Fitting a nanobody to a mixed nonpolar and acidic site on a TonB domain

A binder that covers nonpolar side chains must also accommodate the charges beside them, because stripping water from a carboxylate is costly unless a new partner replaces it. The TonB C-terminal domain-containing protein from Acidobacteriota posed this problem across two helical stretches. One placed L45 and M49 among E44 and K48, while the other ran from nonpolar P77, V78 and V80 into E81, Q84 and D85.

Target sequence: MRSGVLYLAFILALSFHLAHAQNTTVSSSSERKVSSRVAPVYPELARKMHIHGVVKVEATVRPNGSVKSSRVLGGSPVLVEAAQDAVSKWKFEQAQSETTEIVQVGFEGSQ

Starting nanobody sequence: QVQLQESGGGLVQAGGSLRLSCAASGNTDSLRYIGWYRQAPGKEREFVAAIQYNGNTFYADSVKGRFTISRDNAKNTVYLQMNSLKPEDTAVYYCASLRNAYWGQGTQVTVSS

A model of the two together, with the target as the first chain:
Amino acid sequence: MRSGVLYLAFILALSFHLAHAQNTTVSSSSERKVSSRVAPVYPELARKMHIHGVVKVEATVRPNGSVKSSRVLGGSPVLVEAAQDAVSKWKFEQAQSETTEIVQVGFEGSQ
Amino acid sequence: QVQLQESGGGLVQAGGSLRLSCAASGNTDSLRYIGWYRQAPGKEREFVAAIQYNGNTFYADSVKGRFTISRDNAKNTVYLQMNSLKPEDTAVYYCASLRNAYWGQGTQVTVSS
Repeated sequence: MRSGVLYLAFILALSFHLAHAQNTTVSSSSERKVSSRVAPVYPELARKMHIHGVVKVEATVRPNGSVKSSRVLGGSPVLVEAAQDAVSKWKFEQAQSETTEIVQVGFEGSQ
Repeated sequence: QVQLQESGGGLVQAGGSLRLSCAASGNTDSLRYIGWYRQAPGKEREFVAAIQYNGNTFYADSVKGRFTISRDNAKNTVYLQMNSLKPEDTAVYYCASLRNAYWGQGTQVTVSS
């Protein structure tokens, strides 16, 4: 996806843009860096229907950085499963405990 | 290959109920995310509801609270329970695999006032 961004305060969609930072502080505990990202597979139906957009996903992330579960907060029904499938394969930086991370998965219509 | 076969359409008076069924077969990945679309004459096909293999559901705003999608994974069958039907629900209803763009043949639902 995109290059990293500074790890800073929460609630900005920029959290997954930050440059990789050592997970040694808790100064922005709502923003946990993604260490490995898998691109979603564009659904065939969405391509045929020219559906694009962003899917907002809430991931429950284990201390070791693996994704335990996820739920969709918003996005086109045709795109949501592809977004969840991708996020399920992401890895986050390690943390002291399980965290909840909100990420955005984009589908821009490129083939 | 995926095969989708709808049943349960028909004529019903406004306020009534119908239950549509979609019998699905094919490779496992294509059956994981099944949904319903509908198309009224002269209009584009529109999303109605969808259900993931684990039971998570999604609905168009126009049908929330009135329609319920469910699935029986042992039978590979997806159901659409349509309650409080309105004339504007009149359409051909299509079952679809949302992962692979496979469509059933459609079943007519007509809601008279």

Residues were numbered sequentially along each chain, without an antibody numbering scheme. All structures and outcomes came from computation, and none was measured experimentally. Each mutant was compared with the parent, the most favorable design up to that point.

The first mutant was Y33S/F58Q. In the binder's CDR1, Y33 had hydrogen-bonded to the backbone of target P77 and lain against P77, V80 and E81, while F58 in CDR2 had covered V72 and V80. The mutant's predicted hold on the target was stronger, and it became the parent. S33 hydrogen-bonded to E81 through both backbone and side chain, and Q58 rested on P77 and V80. Binder R32 and Y53 also engaged E81, and L98 gained a backbone hydrogen bond with target L45, although R99 lost its salt bridge to E81. Removing aromatic bulk may have let the loops settle closer, but neither edit was tested alone.

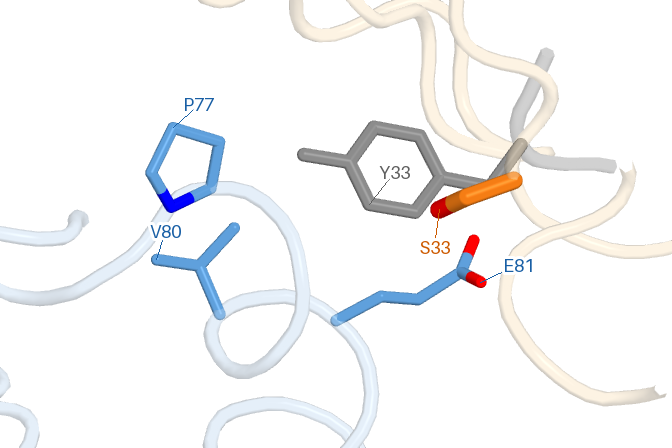
Y33S beside target P77, V80 and E81, with the old side chain in gray, the new one in orange and target residues in blue. In every panel, a dashed line is a polar contact in that particular model; only those that persist from model to model count as bonds in the text.

R32N changed a CDR1 arginine that lay against target E81 and formed salt bridges with E81 and D85. Following this edit, the complex showed impaired binding in the model, and the parent was kept. N32 still touched E81 but made no salt bridges, and its short side chain probably covered this acidic face less well.

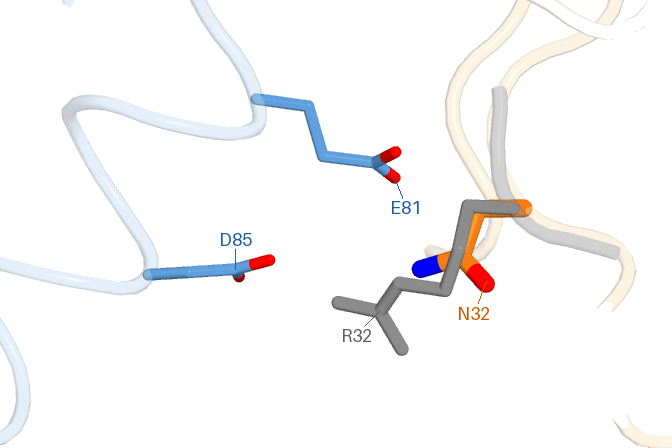
R32N beside target E81 and D85.

A101G removed a CDR3 methyl group from an alanine touching target E44, L45 and K48. With this edit the complex was expected to be more stable, and it was carried forward. G101 made a backbone hydrogen bond to K48, and binder W103 reached target M49. Glycine's small size and flexibility probably let the main chain approach the helix.

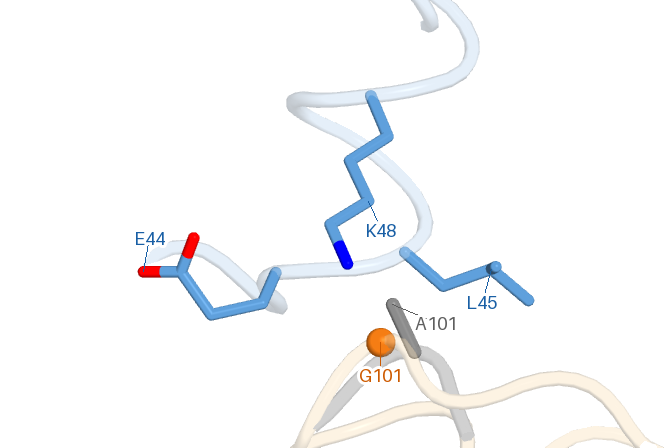
A101G beside target E44, L45 and K48.

L98F/N100S also altered CDR3. L98 had touched target L45 and V78 and shared a backbone hydrogen bond with L45, whereas N100 only grazed E44. Swapping in the pair gave a stronger predicted binder, which became the parent. F98 extended the packing to P77 and added a backbone bond with E44, while S100 merely brushed E44 and K48. The ring plausibly filled the nonpolar surface between the helices, though its contribution was not isolated.

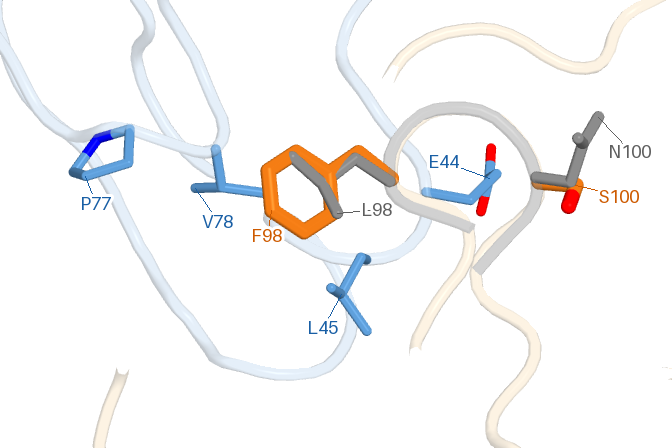
L98F/N100S beside target E44, L45, P77 and V78.

F98L/S100T revisited both positions, with F98 spanning target L45, P77 and V78 and S100 at the rim. This mutant was predicted to lose much of its affinity and was discarded. L98 lacked the P77 contact and the E44 backbone bond, and binder R32 no longer packed against E81. This supported a role for the ring, although branched T100, while keeping the same light contacts, might also have strained the loop.

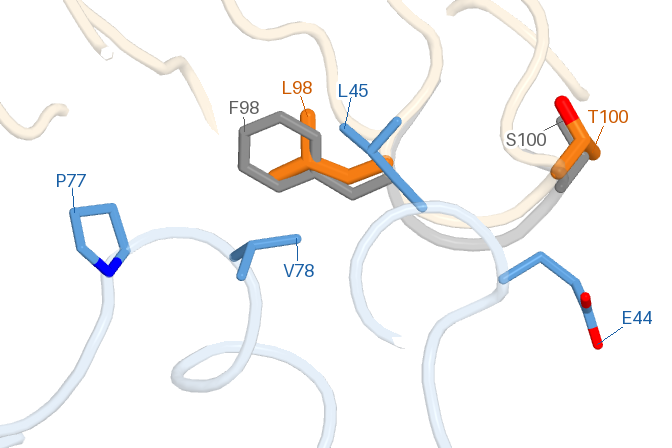
F98L/S100T beside target E44, L45, P77 and V78.

S97G/F98S replaced the same ring and a neighboring serine that only skimmed target L45. The modelled hold on the target was weaker, so the parent stood. S98 kept the backbone bonds with E44 and L45 but none of the packing, and binder S33 lost its side-chain bond to E81. Backbone pairing was apparently not enough to make up for the uncovered nonpolar surface.

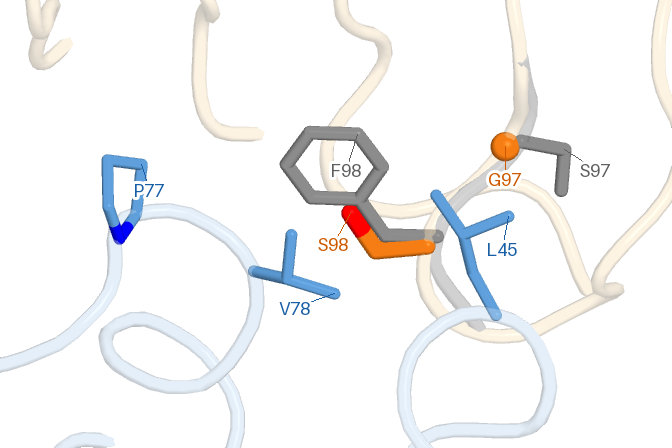
S97G/F98S beside target L45, P77 and V78.

R32Y put an aromatic ring in place of the arginine paired with target E81 and D85. Predicted binding was essentially unchanged afterwards, and the edit was not adopted. Y32 lay against E81 without salt bridges, and binder Q58 settled onto P77. Since tyrosine was tolerated where asparagine was not, reach and coverage may have mattered more than charge.

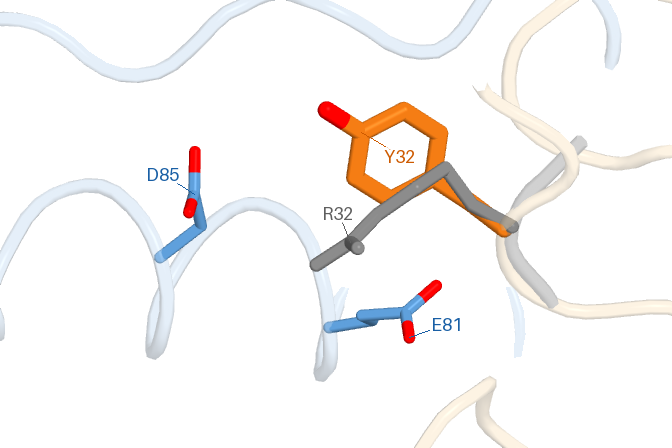
R32Y beside target E81 and D85.

S33E/Q58I changed the serine bonded to target E81 and a glutamine by then only loosely touching P77 and V80. The complex was expected to be far less stable, and the mutant was dropped. No reliable binding arrangement emerged. A carboxylate next to E81 would probably be repelled, but the isoleucine's share remained unknown.

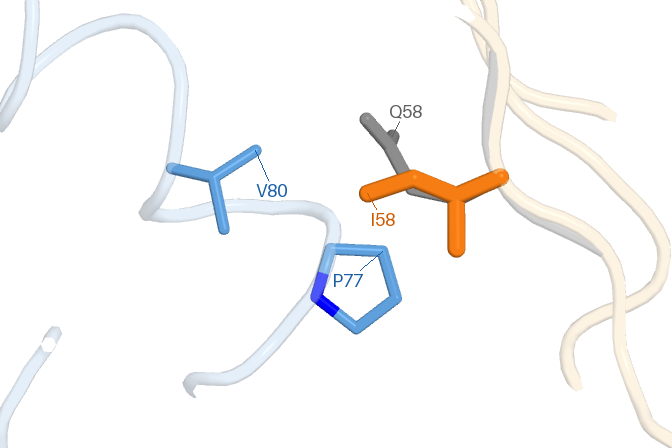
Q58I beside target P77 and V80, with the mutant laid onto the parent's pose.

S33F/A96Y introduced rings at the serine bonded to target E81 and at a CDR3 alanine resting on L45. The swap left a much weaker predicted binder, which was set aside. The model could not place it with confidence. Either ring might have crowded a close-fitting position, and phenylalanine also lacked serine's hydroxyl.

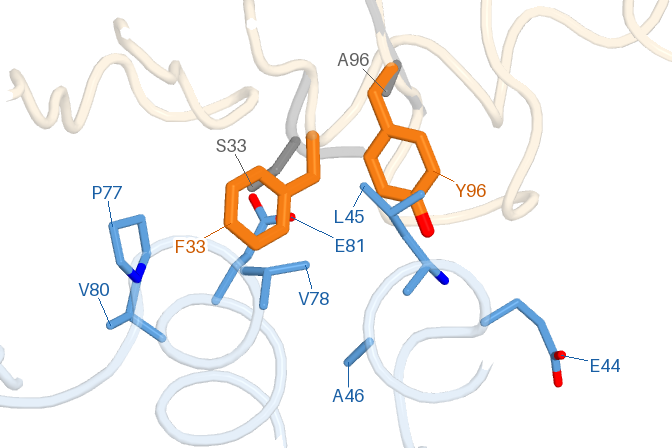
S33F/A96Y near target L45, P77, V80 and E81, with the mutant laid onto the parent's pose.

Y53R/S100N changed a CDR2 tyrosine whose backbone bonded to target E81, along with the serine grazing E44 and K48. The mutant was predicted to keep roughly the parent's affinity and did not replace it. R53 preserved the backbone bond, N100 brushed E44, and binder R32 lost its salt bridge to E81. A main-chain contact would explain tolerance at 53, and the harmless return of N100 suggested that F98 had driven the earlier gain.

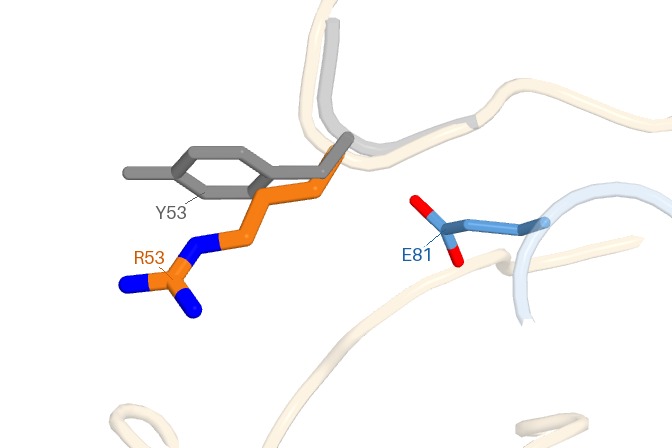
Y53R beside target E81.

Y53W enlarged the same tyrosine, whose backbone bond was to target E81. The computed hold was about the same, and the parent remained. W53 traded that bond for packing on E81 and Q84, while binder Q52 shifted from those residues to V80 and the P77 backbone. The gains and losses seemed to balance.

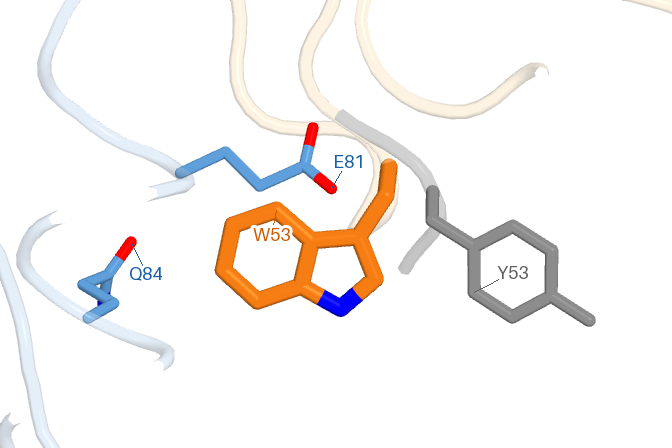
Y53W beside target E81 and Q84.

Q58F/A96Y restored the original phenylalanine at a position lightly touching target P77 and V80, and replaced the alanine on L45. Following these edits, predicted binding was severely impaired, and neither was kept. The binder's placement was uncertain. Because F58 had been compatible with the starting complex and A96Y had now featured in two such losses, crowding at 96 was the likelier, though unproven, cause.

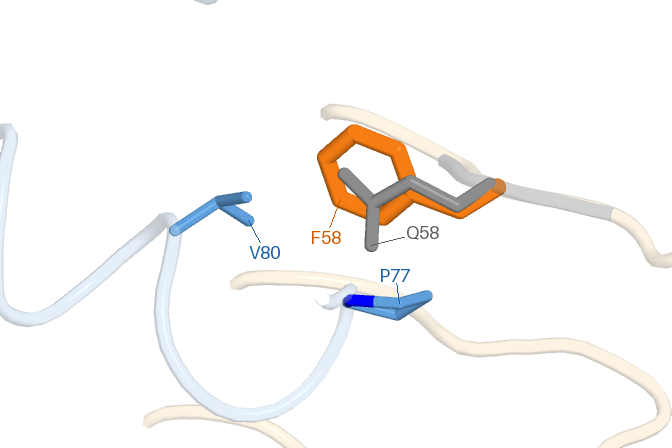
Q58F beside target P77 and V80, with the mutant laid onto the parent's pose.

S33D/R99F changed the serine bonded to target E81 and a CDR3 arginine that paired with E44 backbone to backbone. The resulting complex was expected to be much less stable and was not pursued. The binder adopted a different pose, in which neither new residue held a consistent contact. Adding an acid and removing a base plausibly disfavored approach to the acidic site.

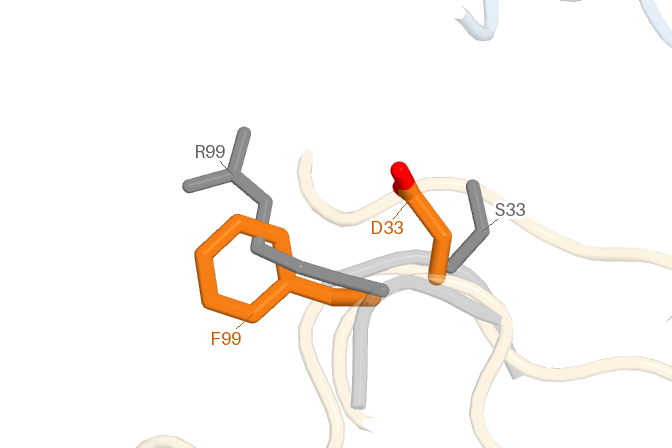
S33D/R99F, with the parent laid onto the new pose and no target residue close enough to be drawn.

S33T/G101K altered the serine at target E81 and the glycine whose backbone bonded to K48. These substitutions made a far weaker binder in the prediction, and the parent was retained. No trustworthy pose was found. Threonine kept a hydroxyl but added a branch, while lysine brought bulk and like charge toward K48, so either might have disturbed the fit.

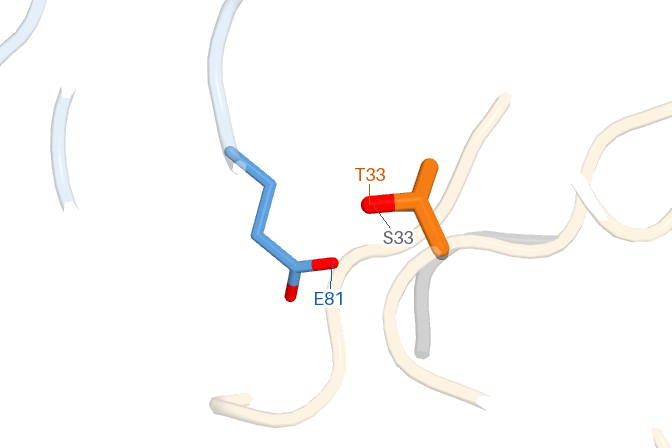
S33T beside target E81, with the mutant laid onto the parent's pose.

N54S changed a CDR2 residue with no lasting target contact. The mutant was expected to bind with similar affinity and was not carried forward. S54 only grazed target E81, consistent with a peripheral position.

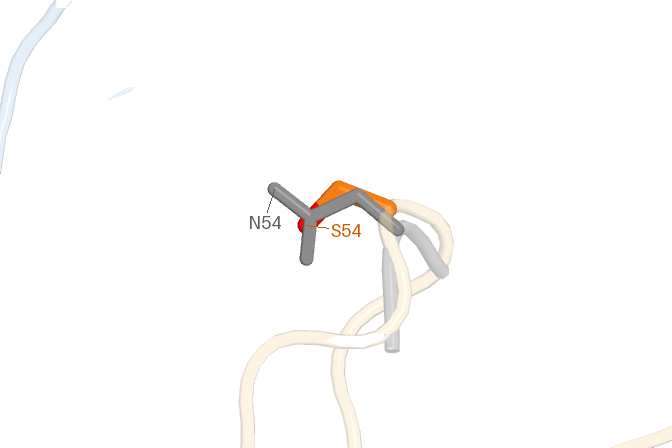
N54S, with no target residue close enough to be drawn.

R32K exchanged the arginine bridging target E81 and D85 for another base. The predicted hold was effectively unchanged, so arginine stayed. K32 lay against E81 and kept the D85 salt bridge, again suggesting that a long side chain sufficed.

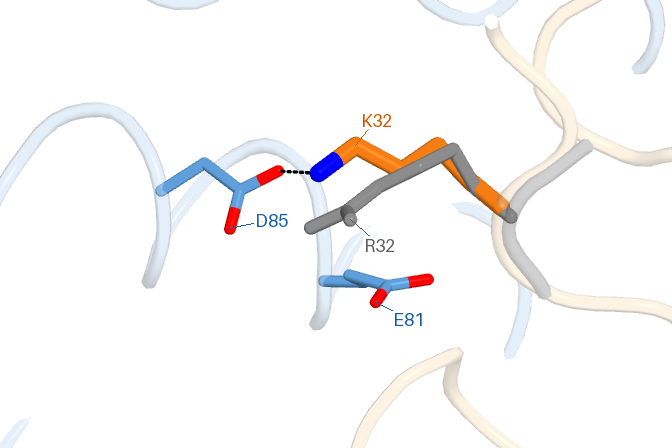
R32K beside target E81 and D85.

Q52R/F98L changed a CDR2 glutamine that touched target E81 and hydrogen-bonded to Q84, together with the ring on L45, P77 and V78. Modelled binding was greatly impaired, and the mutant was rejected. R52 turned to V80 and the P77 backbone, L98 retained only its backbone bond with L45, and binder R32 and S33 lost contacts with E81. Both halves of the interface appeared to loosen, and the loss could not be assigned to one edit.

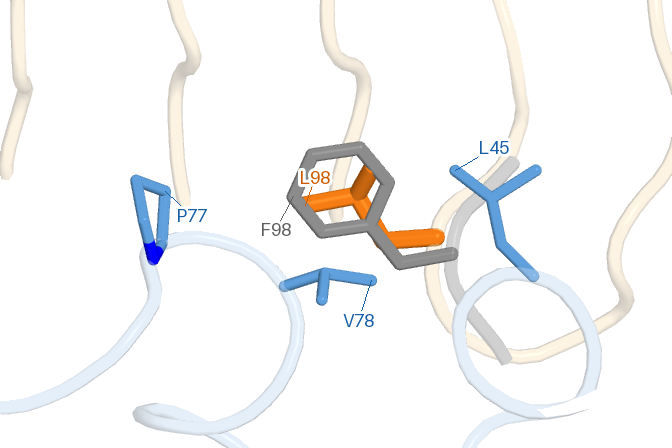
F98L beside target L45, P77 and V78.

F98Y/G101S added a hydroxyl to the ring spanning target L45, P77 and V78, and a side chain to the glycine bonded to K48. The complex was expected to be far less stable, leaving the parent in place. Its geometry could not be confidently modelled. A buried hydroxyl at 98 or crowding at 101 could each have been responsible.

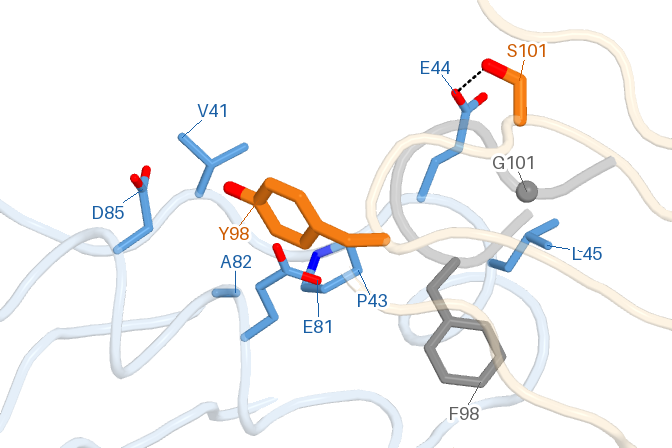
F98Y/G101S near target P43, E44, L45, E81 and D85, with the mutant laid onto the parent's pose.

The best design overall carried Y33S/F58Q/L98F/N100S/A101G. It had a confidently modelled interface and was predicted to bind far better than the starting nanobody.

Final sequence: QVQLQESGGGLVQAGGSLRLSCAASGNTDSLRSIGWYRQAPGKEREFVAAIQYNGNTQYADSVKGRFTISRDNAKNTVYLQMNSLKPEDTAVYYCASFRSGYWGQGTQVTVSS

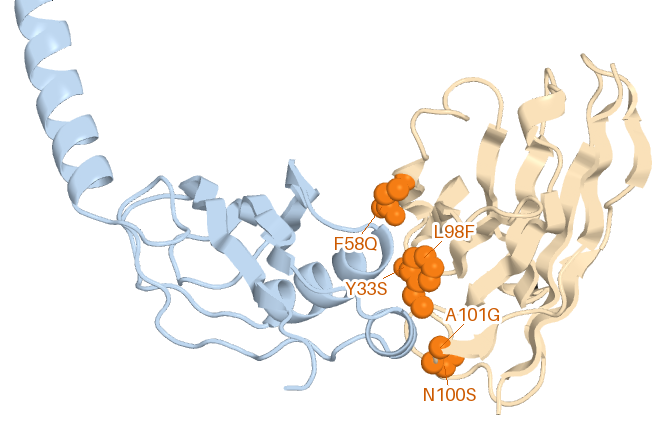
The final complex, with the target in pale blue, the binder in pale orange and side chains that differ from the start as orange spheres.

The predictions favored a binder that met each part of this site on its own chemical terms. On the nonpolar side, they favored phenylalanine at binder position 98 across target L45, P77 and V78, supported by framework Y37 and W103 on L45 and M49, and F47 on P77. Small residues at 96 and 101 appeared to let CDR3 lie close enough for backbone bonds to E44, L45 and K48, with the clearest evidence for G101. On the acidic side, they favored a small hydrogen-bond donor at 33 facing E81, glutamine at 52 reaching Q84, and a long or large side chain at 32, whether arginine, lysine or tyrosine. Binder positions 53 and 54 were permissive, and 100 accepted serine or asparagine. The changes to avoid were a short side chain at 32 and, with less certainty because they came in pairs, acid or bulk at 33, larger residues at 96 or 101, and replacement of F98.